How does an antibody hold on to a surface crowded with arginines? Their positive charges invite acidic partners, but charged groups are costly to take out of water, and their long stems also offer nonpolar surface. The site here, on a RelE/ParE family type II toxin from Rhizobium rosettiformans, combines arginine-rich loops with helices bearing aromatic and aliphatic side chains.

The target: MTRPLIIHPDAAGELNDLYDYIAEHSGPDRAWGYVSAIKSFLVDLCAYPERGSLRSSAVDGLRIIGFRRRLSIAFVARDGDVLVLGFFYAGRSIDAALLAQRVNLTEGR

The starting antibody Fv: VH: EVQLQESGPSLVKPSQTLSLTCSVTGDTSDTDNFNWIRKFPGNKLEYMGYIGMPGLTKYNPSLESRISITRDTSKNQYYLQLNSVTTEDTATYFCARDTLDTAFDYWGQGTTLTVSS VL: QAVVTQESALTTSPGETVTLTCRSSTGIVISDHEVNWVQEKPDHLFTGLIGGTTNRIPGVPARFSGSLIGDKAALTITGAQTEDEAIYFCALTVDSLDVFGGGTKLTVL

This is the structural model for those sequences.
């Protein structure tokens, strides 16, 4: 059974920003194609969530996986779901403090 | 129908700064990324880093203290600067392009740099 | 740092199928990363062949294909031609940076 995909609202915002950037510079068809491919990749990731590189950080179980070389996707595989914490495109640094803040807000009780 | 061409000095003295230019012509997109790669004597390749949109860079950690990649979008030119060179920086230097869908699809012909007294 | 290993040399004949492999160091699961293949012909003539492990770059002959075989990435040339004599490099993408293998010299006799 595939775990459900959960995308943190701020990560979803980053994905929307990426769409807007590509659409402005390469057209909406290109942007839609690229973002659709990311979403398909995330669906596949939910079937095999132990992929990517584990990071030693304040975020327990943080994994980083690449998509088409220049996108880094930060996520955690939890017992009940796969939580996407952030998208880092084209040289943006992975911000562990930001990711720690995002995982704490979604771990709710 | 994209062409890349590297240019710069062929000889630099130790401790000096290497500056190279990648000139790009043809049908490129503002979402393309540009990479610098070097080939050492003995045929080993080293990935140096890239500049992507909107001008953000990422560098090989082994070079991070010495490398800078910049661009001039109005000229469609990309620049490599490597500080404090030694004889171990002797190599042929290449630029290469990525698109959203492809990696290293077009390369320049390379420019050979010798670091010698 | 990741270490990427390729065969140093392979020999084939025109019309034969040959497979070149690309293996990463211990602790790297190659299916979690993208592998790119490039060809070098004499006088530093580099061209890209495969991106994203399996995606043939437009204009590359159909005899070239990329795949995963076990714990390795593979470049297969189905029906090798004499002009395929070249050095082939794989590049493993880790954290949006590439690590090149040592290259495989393919001889077509």
């Amino acid at each position: 059974m595939t775990r459900p995909l959960i995308i943190h609202p701020d990560a979803a915002g980053e994905l929307n920003d990426l769409y807007d950037y590509i659409a402005e510079h390469s057209g909406p068809d290109r942007a839609w194609g690229y973002v659709s491919a990311i979403k398909s990749f995330l669906v596949d990731l939910c079937a095999y969530p132990e992929r990517g590189s584990l990071r030693s950080s304040a975020v327990d179980g943080l994994r980083i996986i690449g998509f088409r070389r220049r996108l880094s996707i930060a996520f955690v595989a939890r017992d009940g779901d796969v939580l996407v914490l952030g998208f880092f495109y084209a040289g943006r640094s992975i911000d562990a403090a930001l990711l720690a803040q995002r995982v704490n807000l979604t771990e709710g009780r | 129908e994209v062409q890349l061409q590297e240019s710069g000095p062929s000889l630099v003295k130790p401790s000096q700064t290497l500056s190279l230019t990648c000139s790009v012509t043809g049908d490129t997109s503002d979402t393309d990324n540009f990479n610098w790669i070097r080939k050492f004597p003995g045929n080993k390749l080293e990935y140096m880093g890239y500049i992507g949109m909107p001008g953000l860079t990422k560098y090989n950690p082994s070079l991070e203290s010495r490398i800078s990649i910049t661009r001039d979008t109005s000229k469609n030119q990309y620049y490599l600067q490597l500080n404090s060179v030694t004889t171990e920086d002797t190599a042929t230097y290449f630029c290469a392009r990525d698109t959203l869908d492809t990696a290293f699809d077009y390369w320049g012909q390379g420019t050979t740099l010798t670091v010698s007294s | 740092q990741a270490v990427v290993t390729q065969e140093s040399a392979l020999t084939t004949s025109p019309g034969e199928t040959v497979t070149l492999t690309c293996r990463s160091s211990t602790g790297i699961v190659i299916s979690d990363h993208e592998v790119n293949w490039v060809q070098e012909k004499p006088d530093h003539l580099f061209t890209g062949l495969i991106g994203g492990t399996t995606n043939r770059i437009p204009g590359v002959p159909a005899r070239f294909s990329g795949s995963l075989i076990g714990d390795k990435a593979a470049l297969t040339i189905t029906g090798a031609q004499t002009e395929d004599e070249a050095i082939y490099f794989c590049a493993l993408t880790v954290d949006s940076l590439d690590v090149f293998g040592g290259g495989t010299k393919l001889t077509v006799l």

All structures and binding effects here are computed predictions, not measurements. H: and L: mark the antibody's heavy and light chains, each numbered sequentially, while target residues have no prefix. Each mutant is compared with the parent sequence, the best design so far.

What does L:T93M do in CDR-L3, where the threonine rests against R69? The mutant is predicted to bind worse. Methionine reaches R68 as well, but H:N35 and H:Y47 lose their hydrogen bonds to R70, suggesting that the longer side chain unsettles its neighbors.

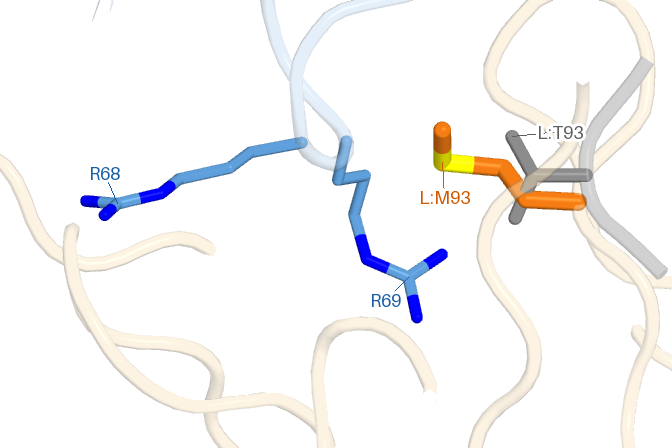
L:T93M beside R68 and R69, with the old side chain gray, the new one orange and target residues blue. Each close-up shows one of several predicted models, with close polar atoms joined by dashes; the text counts only contacts that most of the models share.

How does H:T31H fare in CDR-H1, where threonine touches I22 and hydrogen-bonds to S26? It comes out behind in the prediction. Histidine keeps both contacts and adds Y21 and H25, so the contacts alone do not explain the setback.

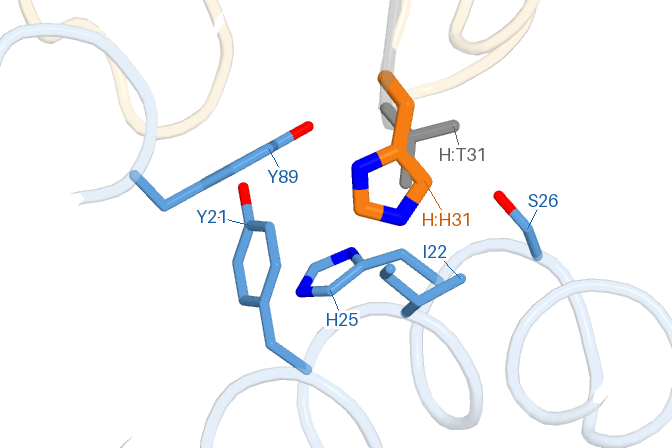
H:T31H with Y21, I22, H25 and S26.

What about H:Y50F/M53R in CDR-H2? The tyrosine lies against R70 and A90 and hydrogen-bonds to the G91 backbone, while the methionine touches Y21. Predicted binding is about unchanged. Phenylalanine keeps the ring contacts and arginine still meets Y21, so the tyrosine hydroxyl seems dispensable here.

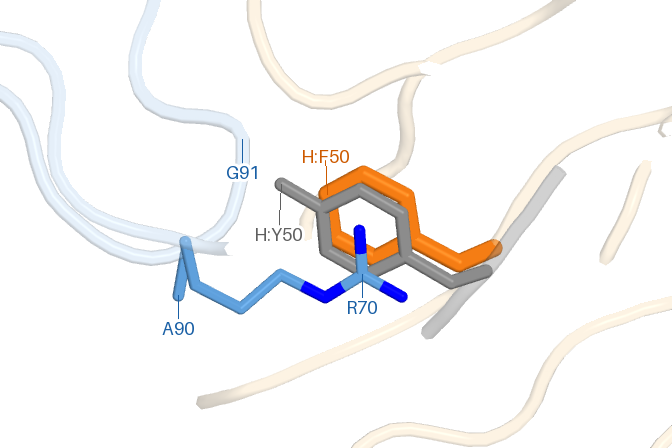
H:Y50F with R70, A90 and G91.

What happens with H:L100F plus L:D32L? The CDR-H3 leucine sits against I22, R30 and Y34, and the CDR-L1 aspartate pairs with R51 and bonds to the G52 backbone. The mutant is predicted to bind far worse, with no reliable placement on the target. Either the added bulk or the missing salt bridge could be responsible.

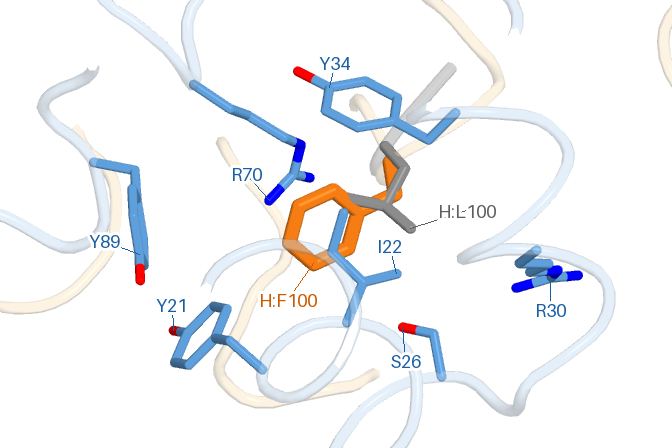
H:L100F with I22, R30 and Y34.

And H:T31R with L:D95R, replacing the threonine beside I22 and S26 and the aspartate paired with R55? The modelled interface deteriorates sharply, leaving no trustworthy arrangement. Both substitutions bring positive charge toward a positive surface, so repulsion is plausible, though their effects cannot be separated.

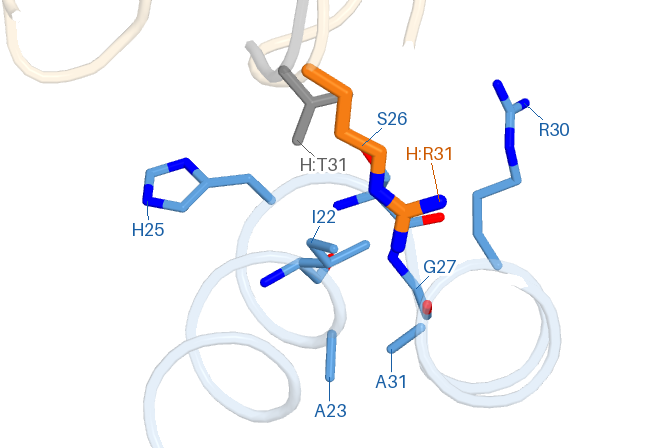
H:T31R laid onto the parent's pose, near I22, H25, S26 and R30.

Next, what of H:L100I with L:S96Y? The leucine touches I22, R30 and Y34, while the serine hydrogen-bonds to the R69 backbone and, through its own backbone, to R70. The prediction is roughly level. Isoleucine retains I22 and Y34, and tyrosine reaches L71 and G91 and bonds to S72 and the F88 backbone. Losses elsewhere, including the H:Y47 bond to R70 and the L:D95 salt bridge, may offset those gains.

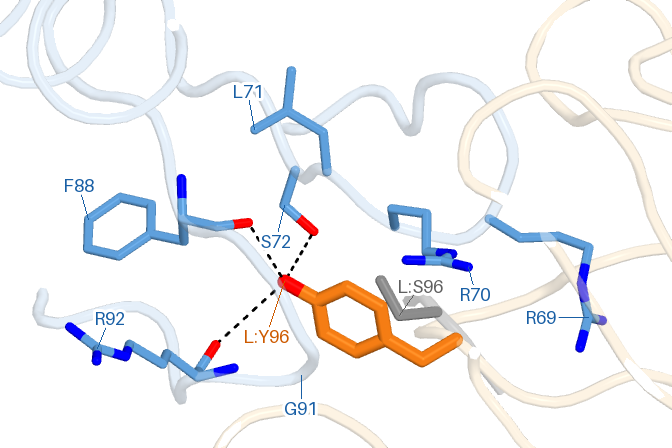
L:S96Y with R70, L71, S72, F88 and G91.

How does the site respond to H:D98Y, at a CDR-H3 aspartate that forms salt bridges with R69 and R70? Predicted binding is greatly reduced, and the complex cannot be modelled with confidence. A bulky neutral ring presumably cannot replace a compact charge shared by these arginines.

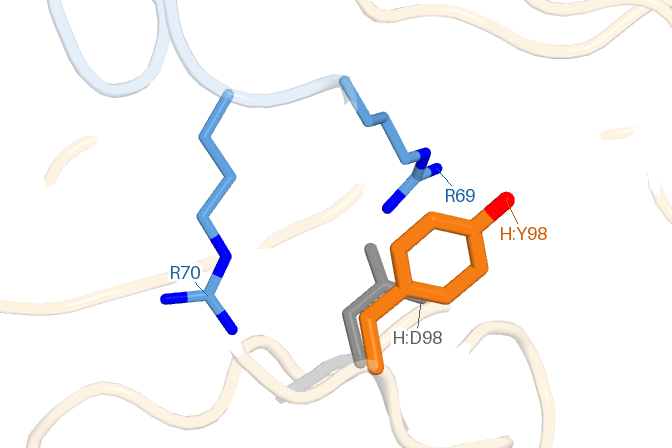
H:D98Y with R69 and R70.

What comes of H:M53F with L:S96R, changing the methionine against Y21 and the serine bonded to R69 and R70? The modelled interface improves, and this becomes the parent sequence. Phenylalanine nestles among L18, Y21 and Y89. Arginine stretches along R69 to S72, hydrogen-bonding to S72 and the backbones of F88, A90 and R92. Backbone carbonyls suit its hydrogen-bond donors, which may explain why a positive residue fits here, but either substitution could supply the gain.

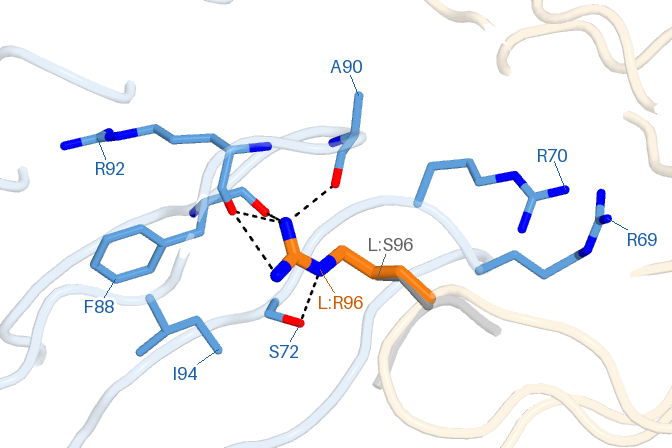
L:S96R with R69, R70, S72, F88, A90 and R92.

What is the effect of H:D98E/D101N, at the aspartates paired with R69 and R70, and with R68, respectively? This mutant falls far behind in the prediction. Glutamate keeps its salt bridges, but asparagine meets R68 only through a backbone hydrogen bond, and the antibody shifts on the target. The lost charge, the longer acid or both may be to blame.

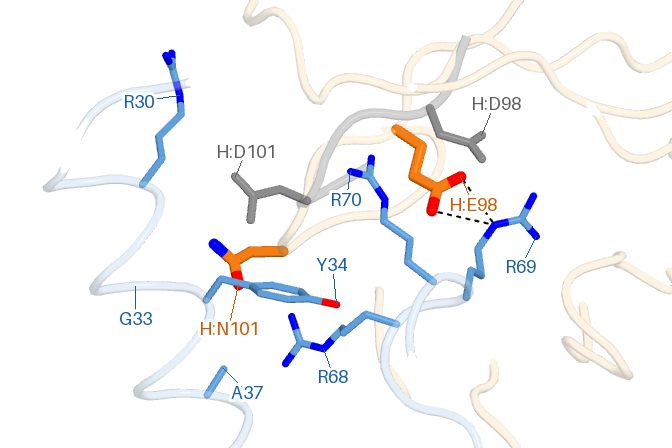
H:D98E/D101N with R30, R68, R69 and R70.

Where does L:D32F/T93P lead, given that the aspartate holds R51 and the G52 backbone and the threonine touches R69? Predicted binding is reduced. Proline still meets R69, and phenylalanine lies against E50 and R51, but the salt bridge and G52 bond vanish, as does the L:S31 bond to R51. Nonpolar contact seems a poor exchange for these, although proline may contribute too.

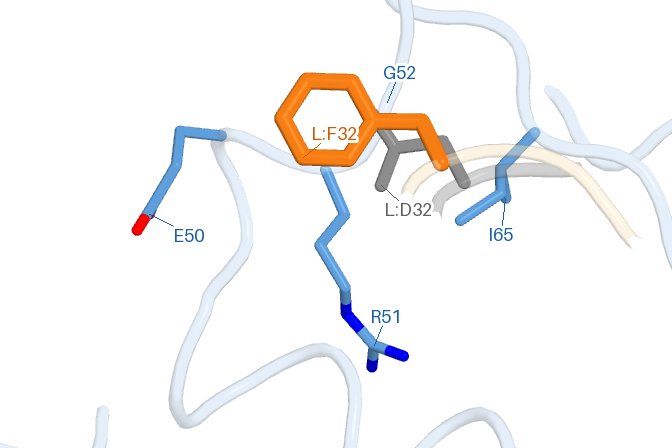
L:D32F with E50, R51 and G52.

What does H:L100W make of the leucine's place against I22, R30 and Y34? It is predicted to bind much worse. Tryptophan spreads to L18, Y21 and R70, while H:N35 and H:Y47 let go of R70. With isoleucine tolerated and phenylalanine part of another large drop, this space probably suits a medium aliphatic side chain.

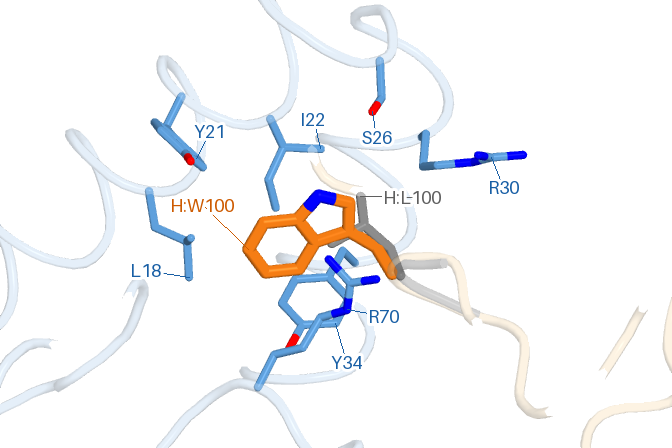
H:L100W with L18, Y21, I22, Y34 and R70.

How about H:T31V/F104Y? The threonine now touches Y21 and I22 and bonds to S26, and the CDR-H3 phenylalanine leans on R69. The pair comes out ahead in the prediction and is carried forward. Valine rests against Y21 and S26, while tyrosine adds a hydrogen bond to R69, as does H:N35. Either substitution may be what helps, and the gain comes despite losing the L:D95 salt bridge.

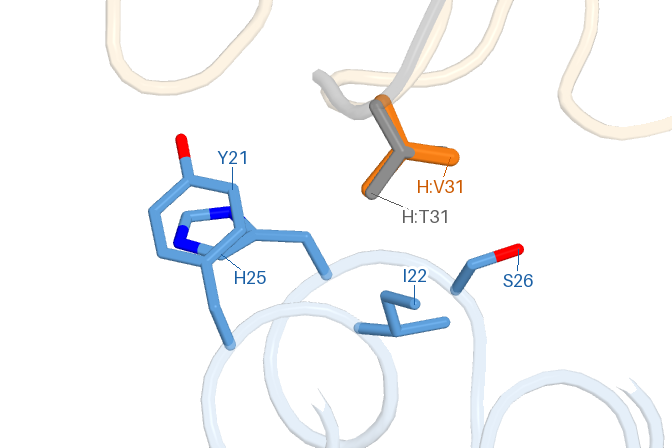
H:T31V with Y21, I22, H25 and S26.

What follows from L:E34G/R96Q? The CDR-L1 glutamate bonds to the R68 and R69 backbones, and the arginine to S72 and the backbones of F88, A90 and R92. The modelled interface deteriorates. Glycine makes no lasting contact, and glutamine preserves much of the arginine's network but falls short of R92. Either loss could account for the decline.

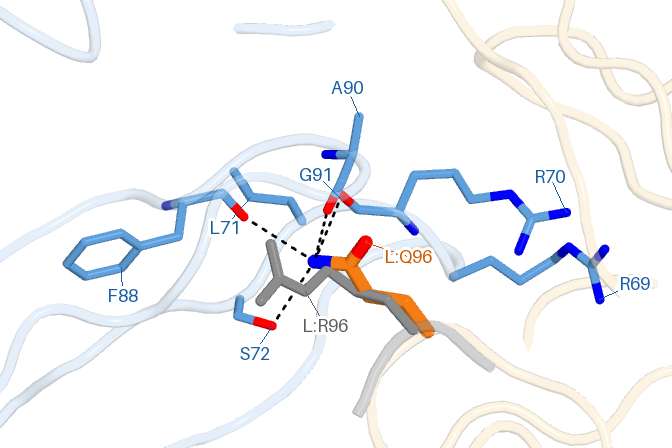
L:R96Q with R70, S72, F88 and A90.

And H:Y50F/D101Y, where the tyrosine touches R70 and now bonds to the A90 backbone, and the aspartate pairs with R68? Predicted binding drops steeply. Phenylalanine keeps only its contact with A90, and the new tyrosine bonds to the R30 backbone instead of pairing with R68. Since H:Y50F was tolerated in an earlier pair, the missing acid is the likelier cause.

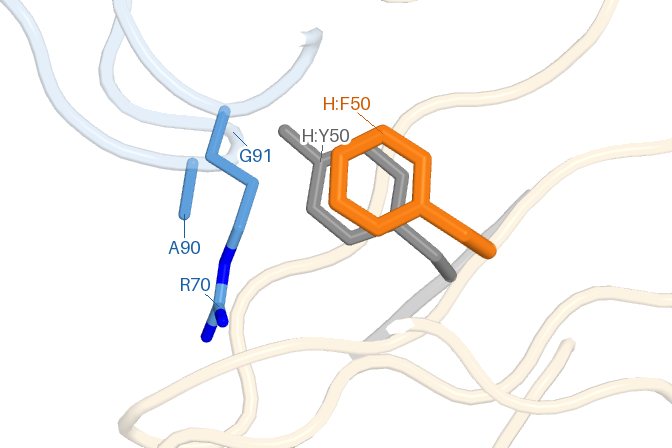
H:Y50F with R70, A90 and G91.

What does H:T99D do at a CDR-H3 position with no consistent target contact? The mutant is predicted to bind far worse. Aspartate finds no partner either, and H:F53 slips away from I22. That hardly explains so large an effect; an unpaired charge or an altered loop shape may be involved.

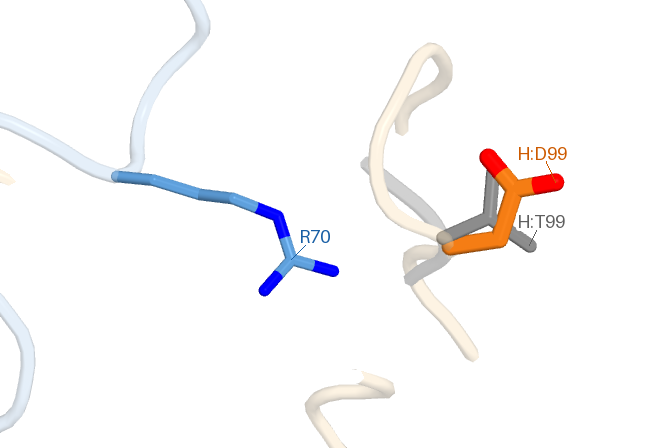
H:T99D with R70.

How does H:A103G turn out, at a CDR-H3 alanine that touches R69? Predicted binding is improved, making this the parent sequence. Glycine only grazes R69, but H:D98 now lies against that arginine and H:D32 gains a salt bridge to R30. Removing the methyl group may give the loop room or flexibility to settle.

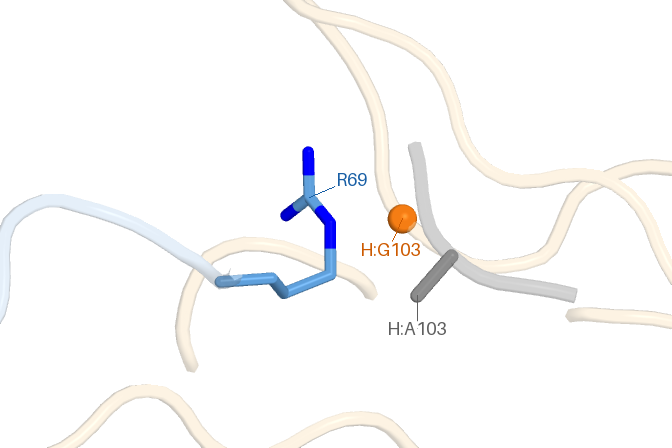
H:A103G with R69.

What about L:T93A/R96F, replacing the threonine against R69 and the arginine bonded to S72, F88, A90 and R92? It comes out far behind in the prediction. Alanine scarcely reaches R69, and phenylalanine lies along R69 to S72 without hydrogen bonds, while H:Y50 loses A90. Tyrosine was tolerated at L:96, which points to a need for polar groups, though the alanine may share the blame.

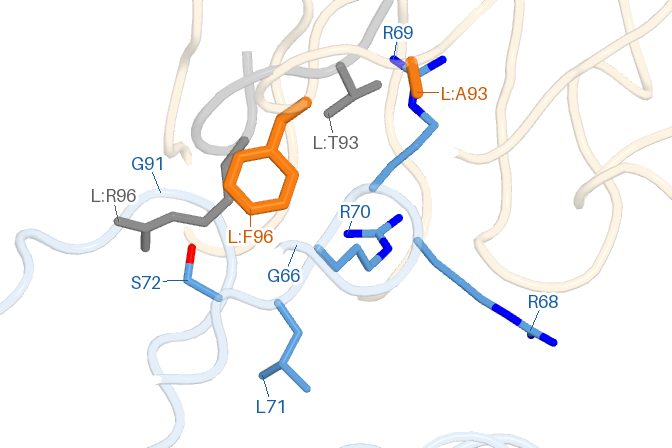
L:T93A/R96F with R69, R70, L71 and S72.

The best design carries H:T31V/M53F/A103G/F104Y and L:S96R. It is predicted to bind far better than the starting antibody, and its interface is modelled with confidence.

Its sequence: VH: EVQLQESGPSLVKPSQTLSLTCSVTGDTSDVDNFNWIRKFPGNKLEYMGYIGFPGLTKYNPSLESRISITRDTSKNQYYLQLNSVTTEDTATYFCARDTLDTGYDYWGQGTTLTVSS VL: QAVVTQESALTTSPGETVTLTCRSSTGIVISDHEVNWVQEKPDHLFTGLIGGTTNRIPGVPARFSGSLIGDKAALTITGAQTEDEAIYFCALTVDRLDVFGGGTKLTVL

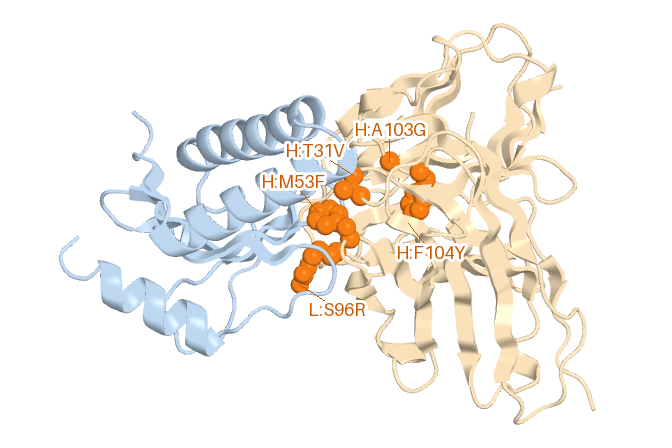
The final complex, with the target pale blue, the antibody pale orange and side chains that differ from the start as orange spheres.

For this target, the predictions favor acids placed directly against the arginines: H:D98 at R69 and R70, H:D101 at R30 and R68, and L:D32 at R51. L:E34 and L:D98 add to that pairing, while H:N35 and H:Y47 hydrogen-bond to R70. The helical patch around L18, Y21, I22 and Y34 appears to suit fitted nonpolar side chains, with valine at H:31, phenylalanine at H:53 and a medium aliphatic residue at H:100. L:96 seems best served by a long hydrogen-bond donor that reaches the backbone from F88 to R92. Near R69, the favored design has glycine at H:103 and tyrosine at H:104, although the tyrosine's contact does not persist in the final model. Several of these preferences rest on paired substitutions and remain tentative.

The predictions argue against removing the acids at H:98, H:101 and L:32, putting large rings at H:100, enlarging H:31 or L:93, and adding an acid without a partner at H:99. Extra contacts are no guarantee of a better prediction, especially when they cost the hydrogen bonds around R70.